Biochemist: What is the target?

Structural biologist: An IPExxxVDY family protein from Bacteroidota, possibly just one domain of it. The site is a hydrophobic patch where helices, strands and loops meet, bordered by charged residues.

Biochemist: The target sequence is: MKKKNQKLYYQPEPDFHLIGIASHENDYRLSWALNKKLLVNFIRSENLEIKDLKKNSVSFFSVFSTDDEQEDIRLILISNRCDNGFLIEELKNIDYFLRIPGFFDDRVLKELQKKIKELNSVIAVMLIEPQKLASWQKLVF

The binder, a nanobody numbered sequentially along its chain, starts as: QVQLQESGGGLVQPGGSLRLSCAASGTGASLNNMGWYRQAPGKERELVASIKGAVLIRYAESVEGRFTISRDNVKNTLYLQMNSLKPEDTAMYYCRDGSTNSWGQGTQVTVSS

This is the structural model for those sequences.
């Protein structure tokens, strides 16, 4: 009988693309700059909550999403920093992640990277392969 | 309120081409979150193509490579270029503004020999 274990251990391939953004800008100012540059509408969502059972602590990371209820084109901007750490610890030089639906091809990703890089407040923009991150599942929510 | 007016539908043979237009007007009209949908008789309305923001373009798998969505911000018009048309593309085609959840009245496309 494999039904109960399948739910606990099912770890599918990531179905999203990931862009890392290095920027000293705070989340509200960055989201506003991205809205202007990309002509989208990032609005604040509920924080991402990460529980560390060993330390008995909870970390909160800010989340902004584009509001696209009738189309499956939803972008999500996630802070990599909180008061007491990082969401993805192997990427401490990345301040924000942009999660992009997996159905877009490389041409769209390259255009996104190009436009984000044009922002004065953005230091660097990196295409990240989420399957190479140890904890990419933290970015699924 | 945004008003949307589709045009360019008609009868065409398999393998043919049509270009649909959707003229947008009214207070607050923009082309930043637009899409084409279609509905064949007895079927649910489905997404054909959408454009969101500056770079985000998506196509239904059944039309990818054959259809092209585009817009002209000067004319406030959304387009759907439909090439290599098949009988399965026969449907009423609707323009939608996702920002205001506004729909056009539709334009009929019929692909038949």
């Amino acid at each position: 009988m494999k039904k109960k274990n399948q739910k606990l251990y099912y770890q599918p391939e990531p179905d999203f693309h990931l862009i890392g953004i290095a920027s000293h800008e705070n989340d509200y100012r960055l989201s506003w700059a991205l809205n202007k540059k990309l002509l989208v509408n990032f609005i604040r969502s509920e924080n991402l909550e990460i529980k560390d059972l060993k330390k008995n602590s909870v970390s909160f990371f800010s989340v902004f999403s584009t509001d696209d209820e009738q189309e499956d084109i939803r972008l999500i901007l996630i802070s990599n920093r909180c008061d007491n750490g990082f969401l993805i610890e192997e990427l401490k030089n990345i301040d924000y992640f942009l999660r992009i639906p997996g159905f877009f091809d490389d041409r769209v990703l390259k255009e996104l990277q190009k436009k984000i890089k044009e922002l004065n407040s953005v230091i660097a923009v990196m295409l990240i392969e989420p399957q190479k991150l140890a904890s990419w599942q933290k970015l699924v929510f | 309120q945004v008003q949307l007016q589709e045009s360019g539908g008609g009868l065409v043979q398999p393998g043919g081409s049509l270009r649909l237009s959707c003229a947008a007007s009214g207070t607050g009209a923009s082309l930043n979150n637009m899409g084409w949908y279609r509905q064949a008789p007895g079927k649910e309305r489905e997404l054909v193509a959408s454009i969101k923001g500056a770079v985000l373009i998506r196509y239904a798998e059944s039309v990818e490579g054959r259809f092209t969505i585009s817009r002209d911000n000067v004319k406030n018009t959304l387009y759907l270029q439909m090439n290599s048309l098949k009988p399965e593309d026969t449907a009423m085609y609707y323009c939608r503004d996702g920002s205001t959840n506004s729909w056009g009245q539709g334009t009929q496309v019929t692909v038949s020999s």

How do they meet?

Structural biologist: Every structure and outcome here is computed, and none is measured. The binder mainly uses CDR2. Its Leu56 sits among target Ile73, Leu75, Phe104 and Leu112, while its Ala54 makes a backbone hydrogen bond with target Leu38. This design is our baseline until a mutant improves on it.

Biochemist: Could G35Y, in CDR1, weaken the interaction?

Structural biologist: Unlikely; predicted binding stays similar. Where glycine made no steady contact, Tyr35 hydrogen-bonds to target Asp68 and rests against Glu71. Binder Tyr37 also gains a hydrogen bond to Glu71, but binder Arg58 loses its salt bridge with target Asp72, so the changes may cancel. We keep the baseline.

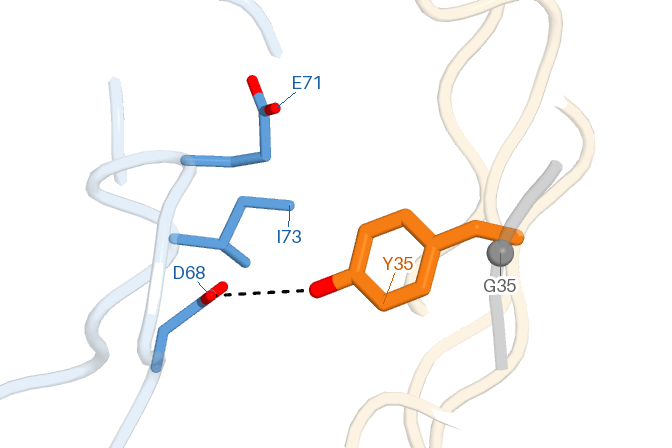
G35Y beside target Asp68, Glu71 and Ile73, with the old side chain gray, the new one orange and target residues blue. Only one of the repeated predictions is pictured each time, with dashes for its possible hydrogen bonds; the discussion ignores those that don't recur across predictions.

Biochemist: Are M34L, G53D and R58Y together likely to strengthen binding?

Structural biologist: No, predicted binding is far weaker, and the mutant has no reliable placement. Binder Met34 had no steady contact, Gly53 grazed target Leu38, Leu39 and Val40, and Arg58 paired with target Asp72 while leaning on Phe103. Putting a charge beside hydrophobic residues or removing the salt bridge could each hurt, but I cannot separate them.

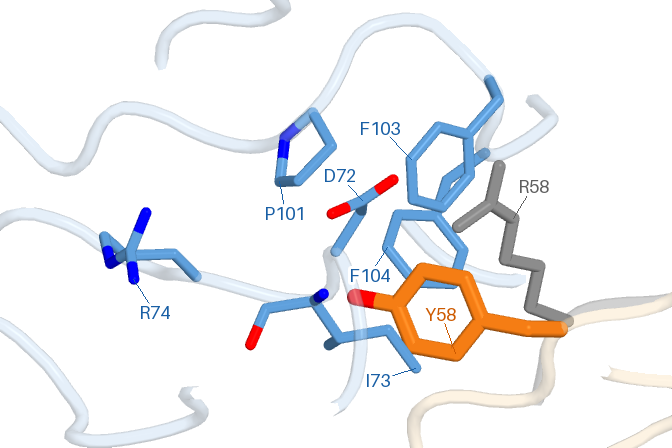
R58Y near target Asp72, Phe103 and Phe104, with the mutant laid onto the earlier design's pose.

Biochemist: Describe how the I57L mutant binds compared with the baseline.

Structural biologist: It is predicted to bind about equally well. This CDR2 isoleucine only brushed target Phe104, and leucine brushes Phe104 and Val108. So peripheral a position seems to accept either shape. The baseline stays.

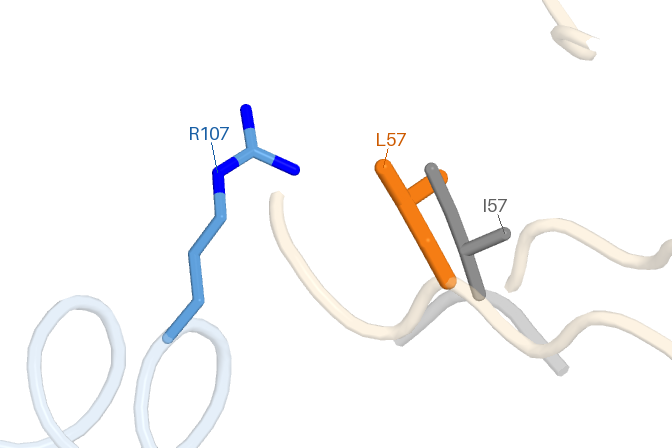
I57L shown with target Arg107.

Biochemist: If the binder carried L56I, would binding get stronger?

Structural biologist: No, it is expected to weaken sharply, with no dependable pose. Binder Leu56 was nestled among target Ile73, Leu75, Phe104 and Leu112. Isoleucine is just as hydrophobic but branches next to the backbone, which suggests that shape matters in this pocket.

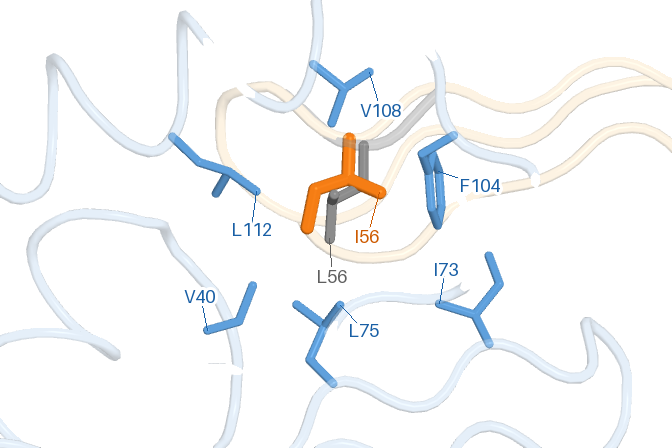
L56I among target Ile73, Leu75, Phe104 and Leu112.

Biochemist: Could G53L, V55I and R96Y together weaken the interaction?

Structural biologist: Yes, predicted binding falls steeply and the pose becomes uncertain. Binder Gly53 lay near target Leu38 to Val40, Val55 rested on target Glu111, Leu112 and Lys115, and Arg96, in CDR3, hydrogen-bonded to target Gln70. Extra bulk may crowd CDR2, though no single substitution can be blamed.

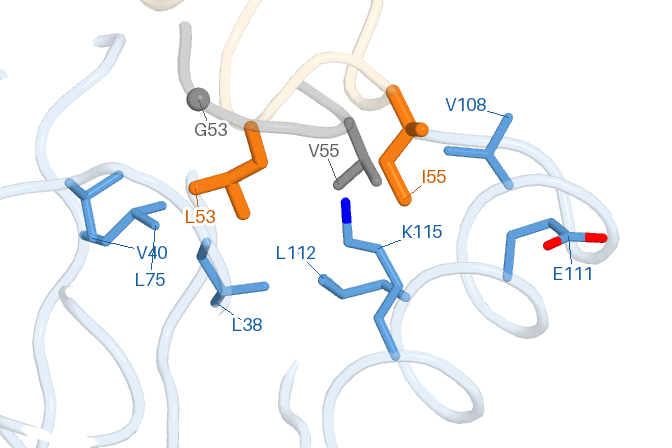
V55I and G53L near target Leu38, Val40, Glu111, Leu112 and Lys115.

Biochemist: Is the combination of S30T, K52R and L56F likely to strengthen binding?

Structural biologist: No, it is predicted to be neutral. Binder position 30 still makes no steady contact. Lys52 touched only target Ile73, whereas Arg52 also reaches Asp68 and hydrogen-bonds to the Ile73 backbone. Phe56 keeps target Leu75, Phe104 and Leu112, exchanging Ile73 for Val40 and Val108, so the pocket apparently accepts a ring. Binder Asn32 settles against target Leu39, and Arg58 trades its salt bridge for a hydrogen bond to the target's Glu71 backbone. With no net gain, none of this is carried forward.

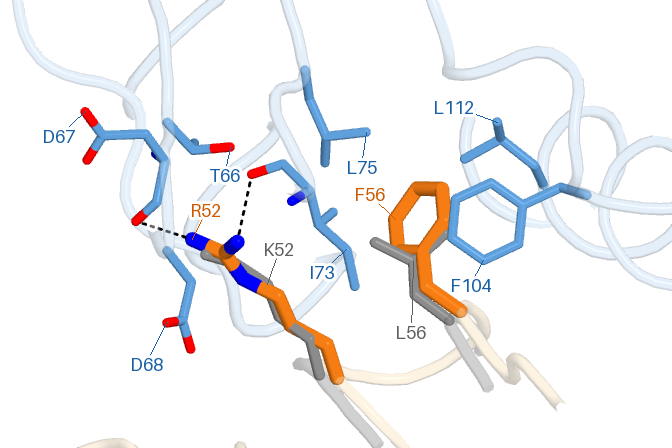
L56F and K52R with target Asp68, Ile73, Leu75, Phe104 and Leu112.

Biochemist: How does the L56K mutant compare with the baseline?

Structural biologist: It binds far more weakly in the prediction, without a trustworthy pose. Taking leucine's place among target Ile73, Leu75, Phe104 and Leu112 would bury a positive charge, which is probably too costly.

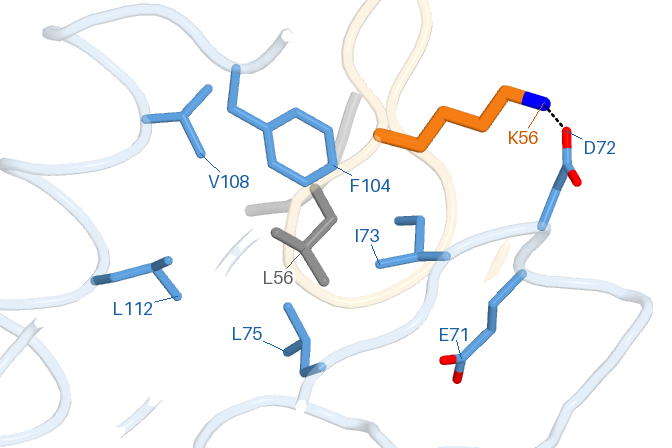
L56K near target Ile73, Leu75, Phe104 and Leu112.

Biochemist: With N32Y, L56T and R96N, would binding get stronger?

Structural biologist: No, it should be much weaker, and the model cannot place the binder reliably. Binder Asn32 only skimmed target Leu39, while Arg96 bonded to target Gln70. Threonine at the pocket position is small, polar and branched like isoleucine, making it a plausible cause, though the others may contribute.

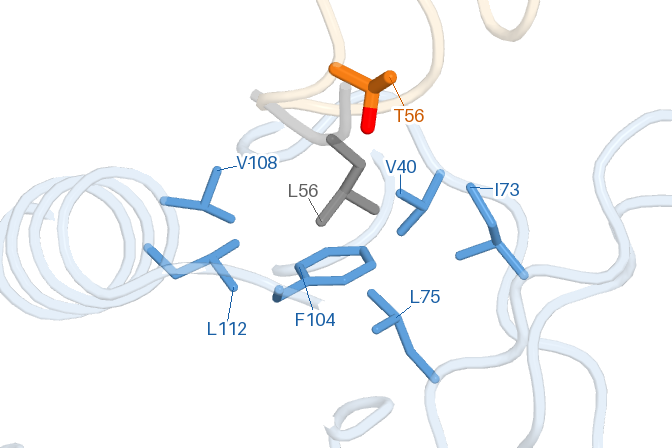
L56T near target Ile73, Leu75, Phe104 and Leu112.

Biochemist: Could G53F weaken the interaction?

Structural biologist: Yes, it is predicted to weaken it greatly, leaving no clear pose. Binder Gly53 lies close to target Leu38, Leu39 and Val40, just before the backbone hydrogen bond from binder Ala54. There may be no room for a side chain, or the loop may need glycine's flexibility. Either would fit the mutants carrying aspartate or leucine here.

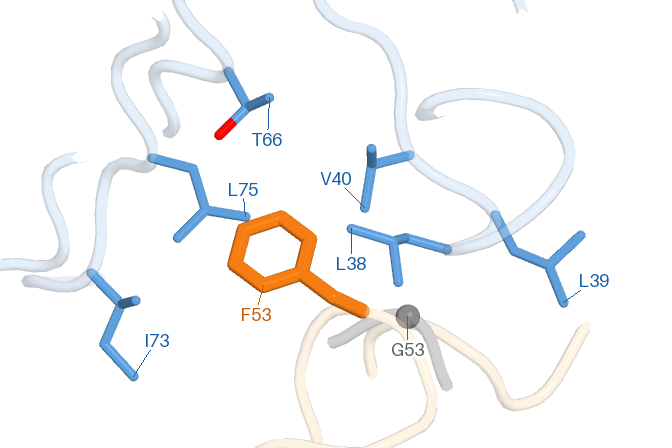
G53F beside target Leu38, Leu39 and Val40.

Biochemist: Is L56Y likely to strengthen binding?

Structural biologist: No, the prediction is far weaker binding and an unresolved pose. Phenylalanine could replace leucine against target Leu75, Phe104 and Leu112, albeit alongside other substitutions. Tyrosine adds only a hydroxyl, so I infer that the pocket lacks either space or a polar partner for it.

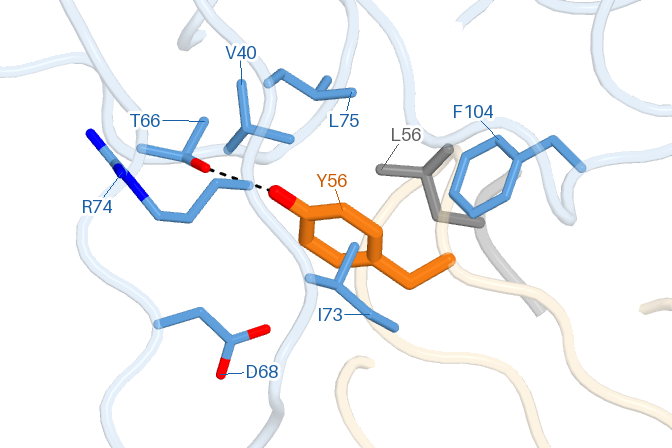
L56Y near target Val40, Ile73, Leu75 and Phe104.

Biochemist: Describe how N101S, in CDR3, compares with the baseline.

Structural biologist: Modelled binding is about the same. Asparagine and serine both make only glancing contact with target Gln70, so shortening the side chain seems to matter little. It is not kept.

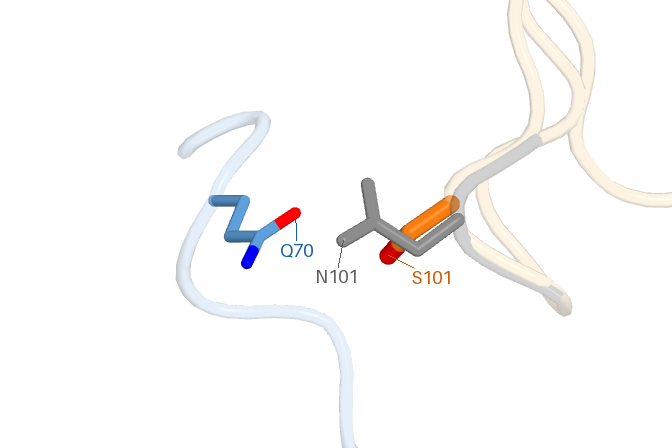
N101S beside target Gln70.

Biochemist: If the binder carried N101D instead, would binding get stronger?

Structural biologist: No, it is expected to stay about the same. Aspartate also just skims target Gln70. Binder Arg58 loses its salt bridge with target Asp72, again with no net penalty, suggesting that this pair is dispensable. The starting design remains the baseline.

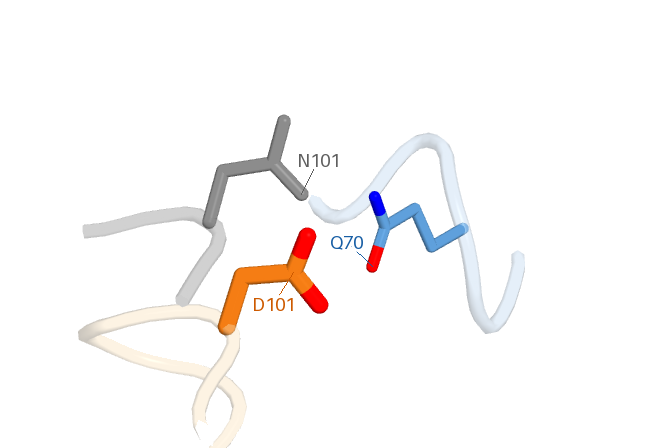
N101D beside target Gln70.

Biochemist: Could S50G, L56F and R96F together weaken the interaction?

Structural biologist: Yes, predicted binding is weaker. Binder Phe56 again sits among target Val40, Leu75, Phe104, Val108 and Leu112. Gly50 gives up serine's light touch on target Ile73, and Phe96 lies against target Gln70 without arginine's hydrogen bond. Since Phe56 was tolerated earlier, I suspect the loss of those polar side chains, though neither is changed alone.

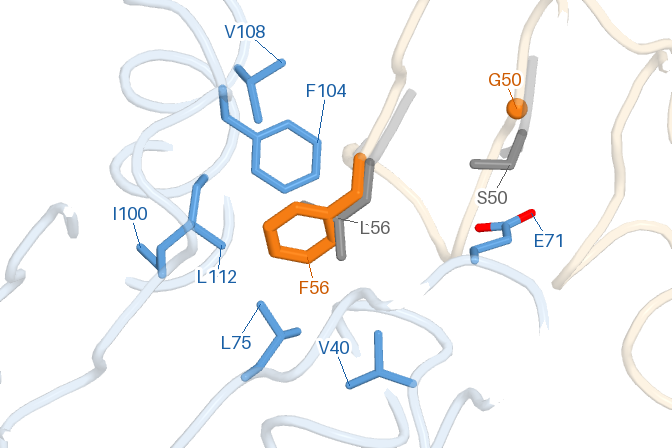
L56F and S50G with target Val40, Glu71, Leu75, Phe104 and Leu112.

Biochemist: Are K52R, L56V and R58Y together likely to strengthen binding?

Structural biologist: No, computed binding drops heavily, and no pose is convincing. Binder Arg52 was tolerated before. Valine is shorter than leucine and branches at its base, so it may fill the target's pocket poorly, while Tyr58 cannot reproduce arginine's salt bridge with target Asp72. Their shares of the loss are unknown.

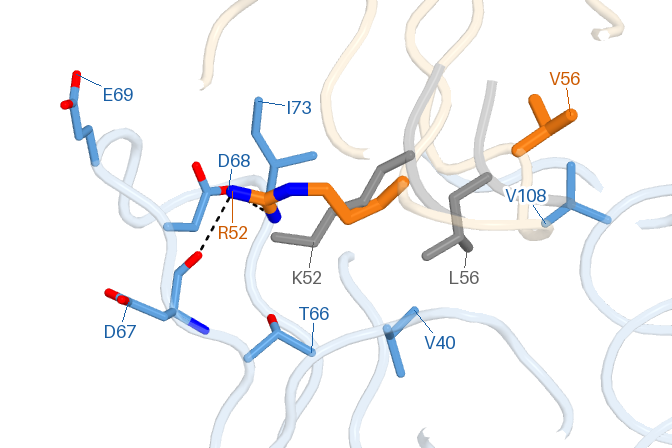
K52R and L56V near target Val40, Thr66, Asp68, Ile73 and Val108.

Biochemist: How does the K52Y mutant bind compared with the baseline?

Structural biologist: It is predicted to bind more tightly. Lysine touched only target Ile73, whereas the tyrosine ring spreads across Val40, Thr66 and Ile73. Binder Asn32 also comes to rest on target Leu39. A broad ring probably covers this largely nonpolar surface better than a flexible, charged chain. This mutant becomes the baseline.

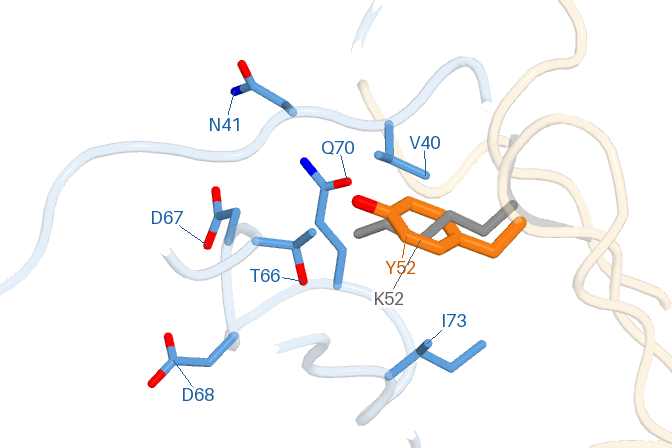
K52Y with target Val40, Thr66 and Ile73.

Biochemist: If that baseline carried A29V, Y52F and L56F, would binding get stronger?

Structural biologist: Yes, much stronger, by prediction. Binder Phe52 keeps tyrosine's contacts and adds target Asp67, Asp68 and Leu75. Leu56 touched just target Leu75 and Phe104 in this baseline, and Phe56 adds Ile100, Val108 and Leu112. Position 29 makes no steady contact either way. Around the rings, binder Asn33 and Ser50 gain hydrogen bonds to target Asp68 and Glu71 respectively, and binder Arg96 forms a salt bridge with Asp68. The phenylalanines may seat the binder more snugly, but the gain belongs to the combination, which is now the baseline.

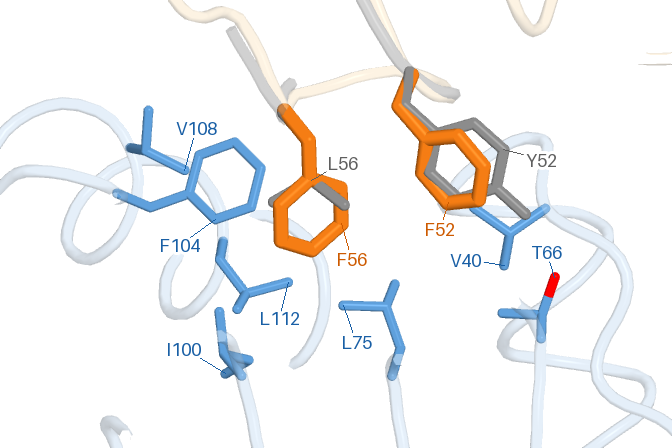
Y52F and L56F among target Val40, Thr66, Leu75, Ile100, Phe104 and Leu112.

Biochemist: Could G35V, R58E and R96K together weaken the interaction?

Structural biologist: Yes, predicted binding is far weaker, with no credible pose. Binder Gly35 grazed target Glu71. Arg58 hydrogen-bonded to that residue's backbone and lay on target Phe103 and Phe104, while Arg96 formed salt bridges with target Asp68 and Glu71. Glutamate may be repelled by this acidic stretch, lysine may bridge it less well than arginine, and valine may crowd it. The effects cannot be untangled.

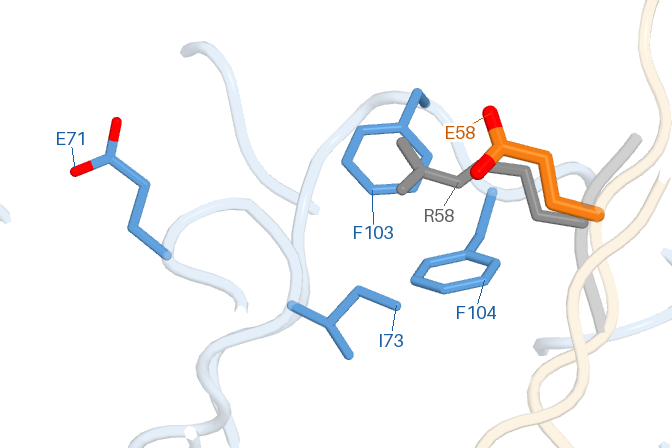
R58E near target Glu71, Ile73, Phe103 and Phe104.

Biochemist: Is the combination of N32D, F56N and R58H likely to strengthen binding?

Structural biologist: No, it is predicted to bind far more weakly, and in a different pose. Binder Asn56 abandons phenylalanine's pocket contacts and hydrogen-bonds to target Lys115 and the Leu38 backbone. His58 shifts to target Val108 and Glu111, and Asp32 touches target Asp72 rather than Leu39. The new hydrogen bonds apparently cannot replace the hydrophobic anchor, although the substitutions act together.

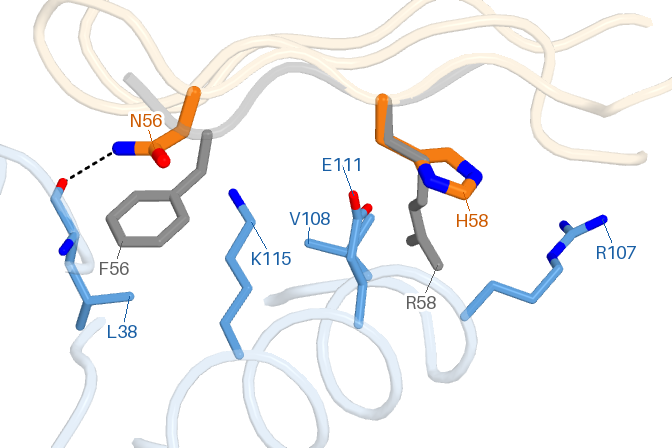
F56N and R58H near target Leu38, Val108, Glu111 and Lys115, with the old binder laid onto the new pose.

Biochemist: Which design is best overall?

Structural biologist: The one carrying A29V, K52F and L56F relative to the start. Its predicted binding is far stronger, and its interface is modelled with confidence. Its sequence is: QVQLQESGGGLVQPGGSLRLSCAASGTGVSLNNMGWYRQAPGKERELVASIFGAVFIRYAESVEGRFTISRDNVKNTLYLQMNSLKPEDTAMYYCRDGSTNSWGQGTQVTVSS

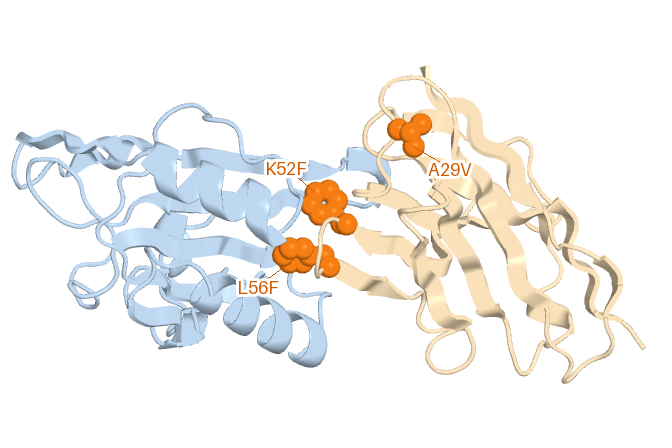
The whole final complex, with the target pale blue, the binder pale orange and side chains that differ from the start as orange spheres.

Biochemist: So what does this target want from a binder?

Structural biologist: The predictions favor a hydrophobic CDR2 anchor, best with phenylalanine at both 52 and 56. Binder position 52 covers target Val40, Thr66, Ile73 and Leu75, while 56 fills the pocket of target Leu75, Ile100, Phe104, Val108 and Leu112. Leucine also serves at 56, but polar, charged or beta-branched side chains, and tyrosine, are best avoided there. Keep binder Gly53, along with the Ala54 backbone bond to target Leu38 and the Val55 contact with the helix bearing target Leu112.

Around that core, the favored design meets target Asp68 and Glu71 with hydrogen-bond donors at binder 33, 37 and 50 and arginines at 58 and 96. Every mutant replacing either arginine fares worse in the predictions, though always with other changes. The substitutions at binder 57 and 101 make little predicted difference, so the priority is a close hydrophobic fit, with polar partners for the target's acidic rim.